The binder covers a mostly helical patch of a HigA family addiction module antidote protein, where aromatic and other nonpolar side chains lie among charged ones, and extends along the target's N-terminal loop. It is a 64-residue minibinder with three helices.

Target sequence: MINLVDPVHPGVFIREMFMEPFEISAADLSEKLHVSPSTLSRVLNGKADLSVEMALRLSRVLGRSAESWINMQTQYSLNASRKSPNVIKELDELVPIF

Starting binder: SLKTIEQVIEESAKDLIGNLKKMKSPKHRKIMAEAWAKYMKKHYGEKNPKKFLKLAKKLEKEMQ

Predicted starting complex, target first:
């Protein structure tokens, strides 16, 4: 039996894998990333996507490849959008060229 | 489009190995590994985190 799982937003991953275990505050992390606290807060709380630039900054400060960060966001976003009734309705109106 | 739990474990293990290799402190590596086991249990229902860490060690050995 194949068990399919929903991807987790990168903000949850950052909080639970880095901030909590290593006692890194959001203020400290935003300072280290050279981003505003509001910019970081939106990503940590799932209110904004993790951008390519943020992925590069995270790869320097927390590690992992920038690609790993981007893939995590992409998987979350695709899954969330594919489940959205409004997105499904809009996509169903599209006609293939080929 | 959705990944199986097995695919998630394998991909996450490869990423974890990359993190651990860059951490010079054994204490930091232990903290990261334990955080990862807790994270996988919480979000993916993995009930045997030792199986997960065993897989990560196996993949690290194969990458050498």
């Amino acid at each position: 039996m194949i068990n399919l799982v929903d991807p987790v937003h990168p903000g949850v991953f950052i909080r639970e894998m880095f901030m909590e275990p290593f006692e890194i505050s959001a203020a400290d992390l935003s300072e280290k990333l050279h981003v505003s606290p509001s910019t970081l807060s939106r990503v940590l709380n799932g209110k904004a996507d993790l951008s390519v630039e943020m992925a590069l900054r995270l790869s320097r400060v927390l590690g992992r490849s920038a690609e790993s960060w981007i893939n995590m966001q992409t998987q979350y976003s695709l899954n969330a959008s594919r489940k959205s009734p409004n997105v499904i309705k809009e996509l169903d109106e599209l006609v293939p060229i080929f | 489009s959705l990944k199986t739990i097995e695919q998630v474990i394998e991909e996450s293990a490869k990423d974890l190995i990359g993190n651990l290799k860059k951490m010079k402190s054994p204490k930091h590596r232990k903290i990261m590994a334990e955080a990862w086991a807790k994270y996988m249990k919480k979000h993916y229902g993995e009930k045997n985190p030792k199986k997960f860490l065993k897989l990560a060690k196996k993949l690290e050995k194969e990458m050498q």

All structures and outcomes here are computed rather than measured, so real binding may differ.

At the start, the binder's N-terminal residues make backbone hydrogen bonds with target N3 and V5. Its first helix reaches target R64, and its second lies across target F13, E16, M17, F18, P21 and F22. Residues below belong to the binder unless marked as the target's. Each mutant is compared with the baseline, the best design so far.

Problem: N19 rests against target R64, while H43 touches target V8 and hydrogen-bonds to target E16. What follows from N to L at position 19 and H to Y at position 43?

Solution: The pair is predicted to be beneficial and becomes the baseline. L19 still meets target R64, and Y43 keeps the histidine's contacts while reaching target V12, although D15 loses its salt bridge to target R64. Added nonpolar contact may explain the gain, but neither substitution can be credited alone.

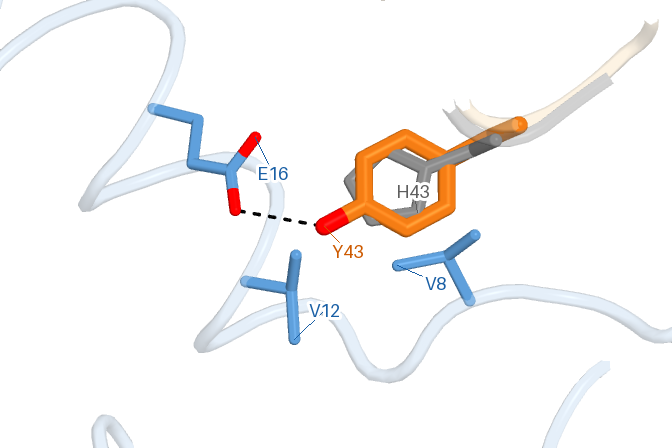
H to Y at position 43 beside target V8, V12 and E16, with the old side chain gray, the new one orange and target residues blue. Here and below, any dashes link polar atoms that lie close in one sampled model; the text counts only contacts that most of the models share.

Problem: H28 lies against target F22. How does H to D at position 28 fare?

Solution: Predicted affinity is lower. D28 still touches target F22, but M32 leaves target M17. A carboxylate may be a poorer neighbor for the aromatic ring in this particular baseline.

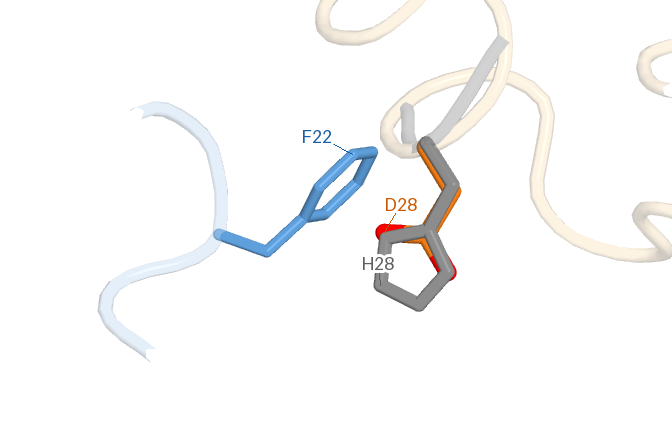
H to D at position 28, next to target F22.

Problem: F52, in the third helix, has no steady contact with the target. Does F to V at position 52 matter?

Solution: The mutant scores below the baseline. V52 is also off the interface, yet M32 and A35 lose target M17, among other shifts. The large ring probably helps hold the binder's helices in place.

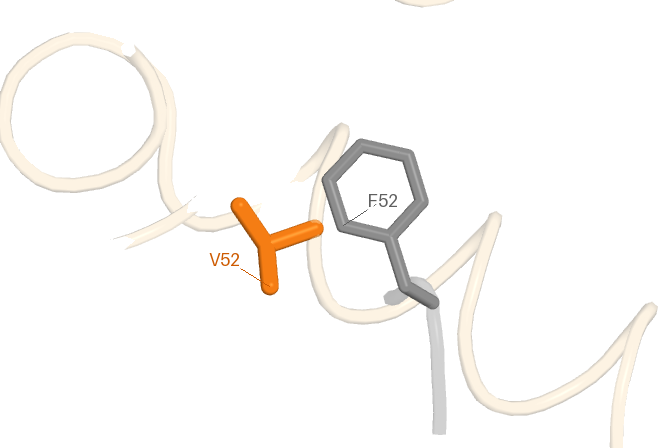
F to V at position 52, with the old binder overlaid on the new pose and no target residue near enough to draw.

Problem: K3 bonds through its backbone to target V5, while G18 and M40 make no lasting target contact. What comes of K to Y at position 3, G to S at position 18 and M to F at position 40?

Solution: The calculation strongly disfavors the combination. Y3 loses the backbone bond and only grazes target Q75, and L2 and W36 lose target N79 and F13, respectively. Disturbed loop pairing or crowding within the binder could be responsible.

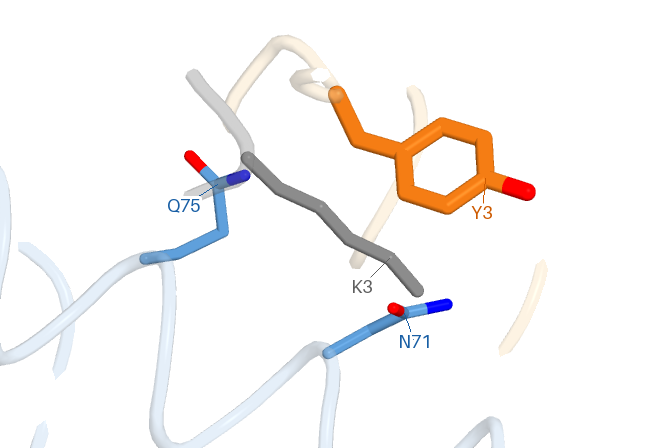
K to Y at position 3 near target N71 and Q75, with the old binder overlaid on the new pose.

Problem: Y43 contacts target V8, V12 and E16, whereas K21 and P49 lie off the interface. What about K to D at position 21, Y to H at position 43 and P to A at position 49?

Solution: This mutant scores above the baseline and replaces it. The restored H43 gives up target V12 but keeps the hydrogen bond to target E16, and D15 regains its salt bridge. Tyrosine is evidently not required at position 43. The recovered bridge may help, as may effects of D21 and A49 on the fold.

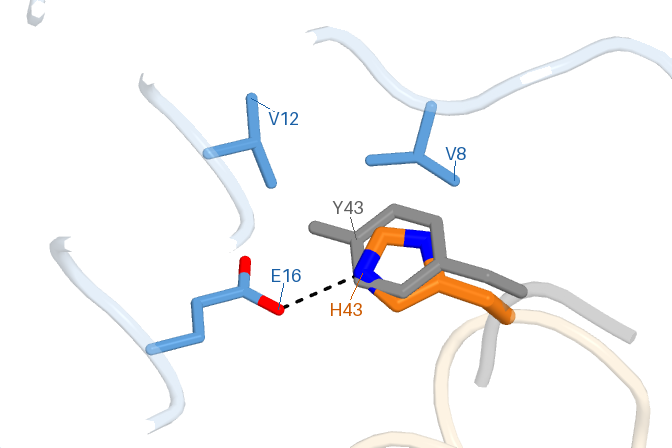
Y to H at position 43, with target V8, V12 and E16.

Problem: Y44 leans on target V5. What does Y to F at position 44 do?

Solution: It is predicted to be neutral, and the baseline stays. F44 keeps the same contact, suggesting that the ring matters more than the hydroxyl.

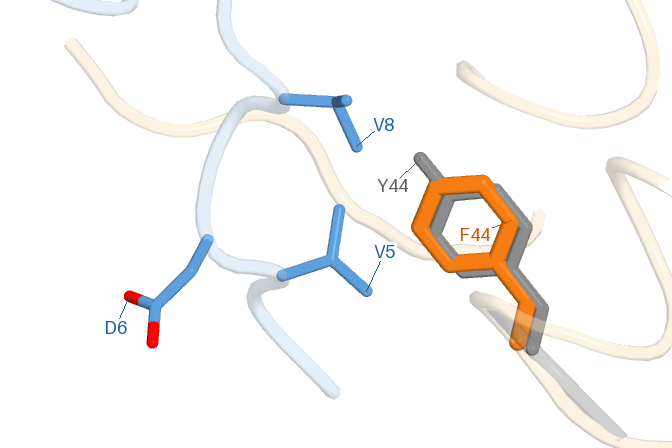
Y to F at position 44, near target V5, D6 and V8.

Problem: L19 touches target F18, G63 and R64, M32 touches target F18 and F22, and H43 meets target V8 and E16. How do L to D at position 19, M to E at position 32 and H to N at position 43 fare together?

Solution: They are predicted to be deleterious. N43 preserves the histidine's contacts, but D19 disengages and E32 only brushes target M17 and F22. Placing carboxylates beside a nonpolar patch is the likely cost.

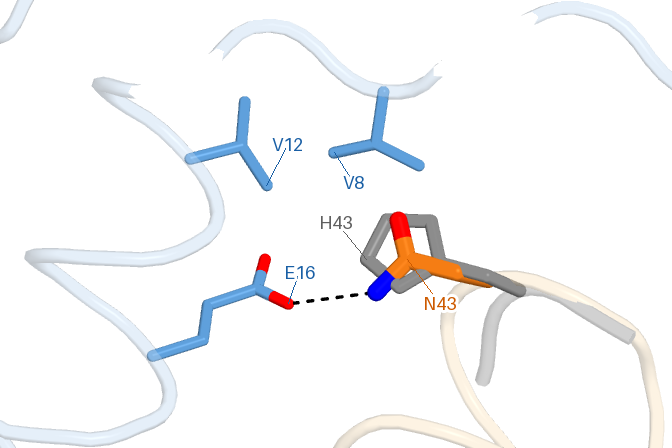
H to N at position 43, beside target V8, V12 and E16.

Problem: L2 sits against target L4, P7 and N79, and Y39 against target V8, F13, E16 and M17. What is expected of L to F at position 2 with Y to Q at position 39?

Solution: Predicted affinity is much lower. F2 loses target P7, and Q39 loses target V8 and F13. Glutamine probably cannot replace the ring's broad nonpolar face, though the substitution at position 2 may share the blame.

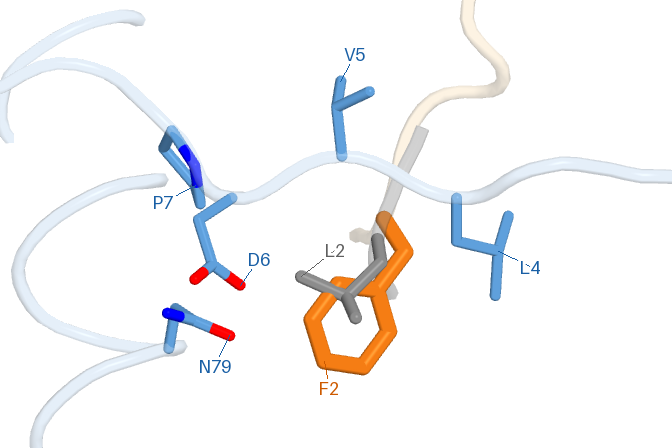
L to F at position 2, with target L4, P7 and N79 among its neighbors.

Problem: K3 and I5 make backbone bonds to target V5 and N3, respectively, and K3 also touches target Q75. What happens with K to F at position 3 and I to L at position 5?

Solution: The calculation disfavors the pair. Both new residues keep the old contacts, so the contacts do not explain the drop.

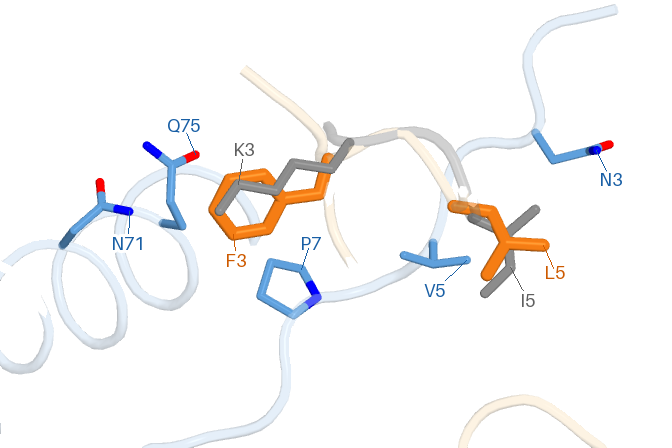
K to F at position 3 and I to L at position 5, near target N3, V5 and Q75.

Problem: L19 lies against target F18, G63 and R64. What is the effect of L to T at position 19?

Solution: The mutant scores about level with the baseline, which keeps leucine. T19 has no steady target contact, so the leucine's contacts seem to contribute little.

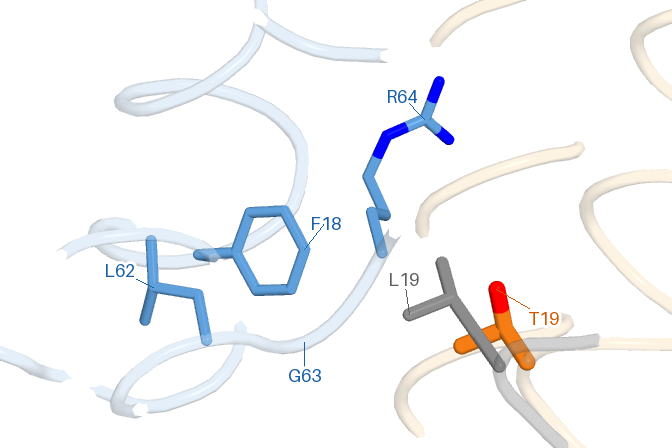
L to T at position 19, beside target F18, L62, G63 and R64.

Problem: E6 grazes target N3, D15 forms a salt bridge with target R64, and I31 covers target P21 and F22. What follows from E to M at position 6, D to A at position 15 and I to A at position 31?

Solution: The mutant scores below the baseline. M6 has no steady target partner, A15 cannot form the bridge, and A31 reaches only target F22. Lost charge pairing and lost nonpolar coverage are both plausible causes.

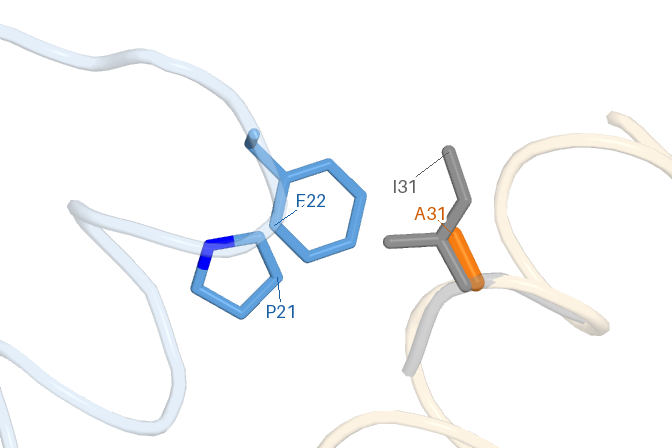
I to A at position 31, next to target P21 and F22.

Problem: W36 rests on target F13 and M17, while H43 touches target V8 and bonds to target E16. How does W to L at position 36 fare with H to L at position 43?

Solution: The pair is predicted to be strongly deleterious. L36 keeps only target M17, L43 loses the hydrogen bond and scarcely reaches target V8, and Y39 loses that valine altogether. Removing a polar partner of target E16 may be costly, though this mutant does not isolate it.

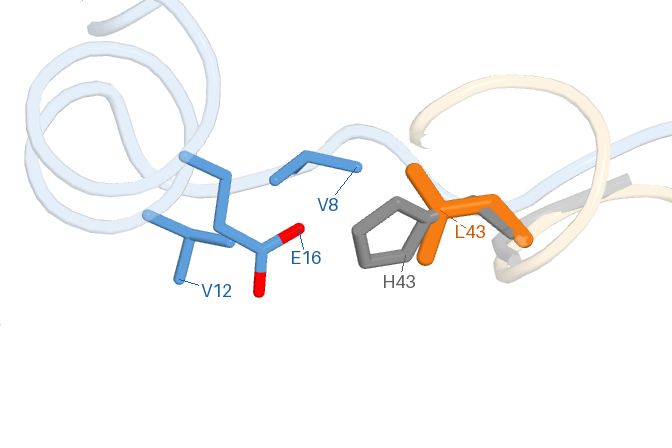
H to L at position 43, near target V8, V12 and E16.

Problem: I31 contacts target P21 and F22. Does I to V at position 31 make a difference?

Solution: Predicted affinity is about the same, and isoleucine stays. V31 reaches both target residues, so a smaller branched side chain appears sufficient.

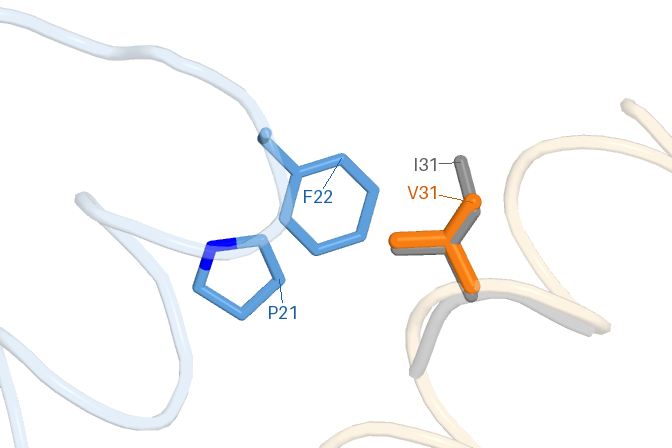
I to V at position 31, with target P21 and F22.

Problem: W36 lies across target F13 and M17. What does W to K at position 36 do?

Solution: It is favored by the calculation and joins the baseline. K36 keeps target M17, loses target F13 and forms no new salt bridge, so the contacts leave the gain unexplained. One possibility is that lysine's carbon chain covers the methionine while its charged tip stays in water.

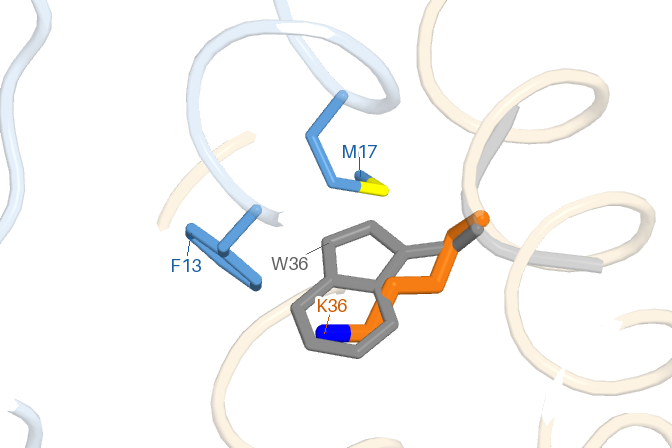
W to K at position 36, beside target F13 and M17.

Problem: In this baseline H28 still meets target F22. How does H to D at position 28 fare here?

Solution: This time it is predicted to be neutral, and it is not kept. D28 retains the contact, so its earlier penalty seems to depend on the surrounding sequence.

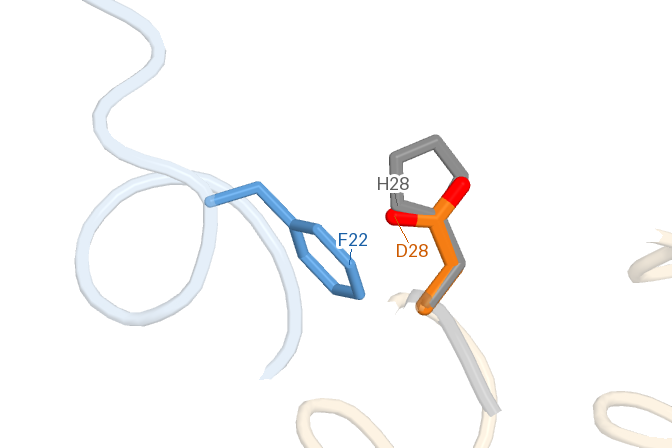
H to D at position 28, with target F22.

Problem: E11 and E34 have no steady target contact, and H28 touches target F22. What comes of E to D at position 11, H to D at position 28 and E to K at position 34?

Solution: The calculation shows no clear preference, so the baseline stands. D28 stays on target F22, while D11 and K34 remain off the interface, which may be why even a charge reversal is tolerated.

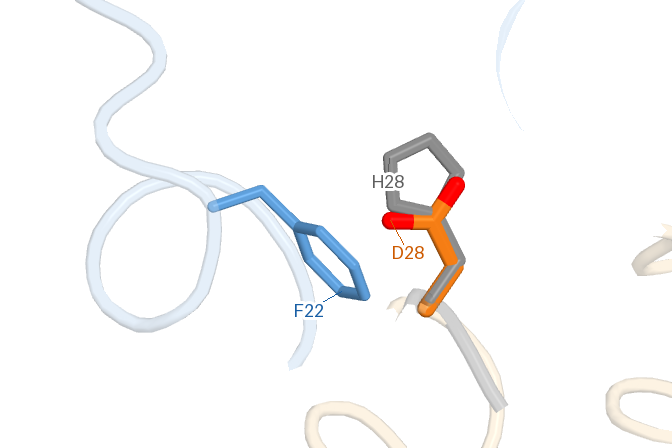
H to D at position 28 in this mutant, beside target F22.

Problem: D21 lies off the interface, and H28 rests against target F22. What about D to K at position 21 with H to K at position 28?

Solution: Predicted affinity is essentially unchanged, and neither is adopted. K28 also touches target F22, suggesting that this position accepts either charge in this background.

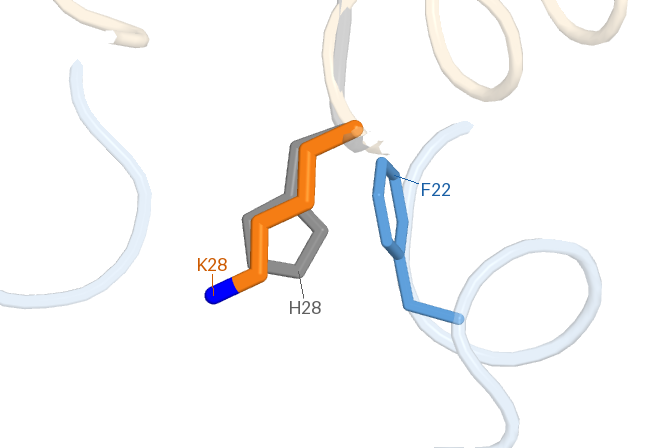
H to K at position 28, next to target F22.

The best design overall carries N to L at position 19, K to D at position 21, W to K at position 36 and P to A at position 49. It scores far above the start, and its interface is predicted with confidence.

Final binder: SLKTIEQVIEESAKDLIGLLDKMKSPKHRKIMAEAKAKYMKKHYGEKNAKKFLKLAKKLEKEMQ

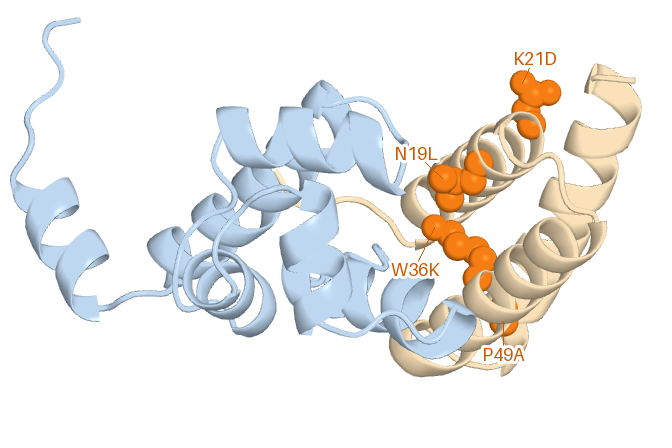
The final complex, with the target pale blue, the binder pale orange and side chains that differ from the start as orange spheres.

The predictions favor a binder whose N-terminal backbone pairs with target N3 and V5, with L2, K3 and I5 retained. Along the second helix, they favor nonpolar side chains over target F18, P21 and F22: isoleucine or valine at position 31 and methionine at 32. They also favor tyrosine at 39, a hydrogen-bonding partner for target E16 at 43, and aspartate at 15 facing target R64, although much of this evidence comes from combined substitutions. Lysine is preferred to tryptophan at 36, tyrosine or phenylalanine serves at 44, leucine or threonine serves at 19, and position 28 is often permissive.

The calculation disfavors shrinking F52 to valine, even though it lies off the interface. It also disfavors the mutants that put an aromatic ring at position 3, acids at 19 and 32, alanines at 15 and 31, glutamine at 39 or leucine at 43.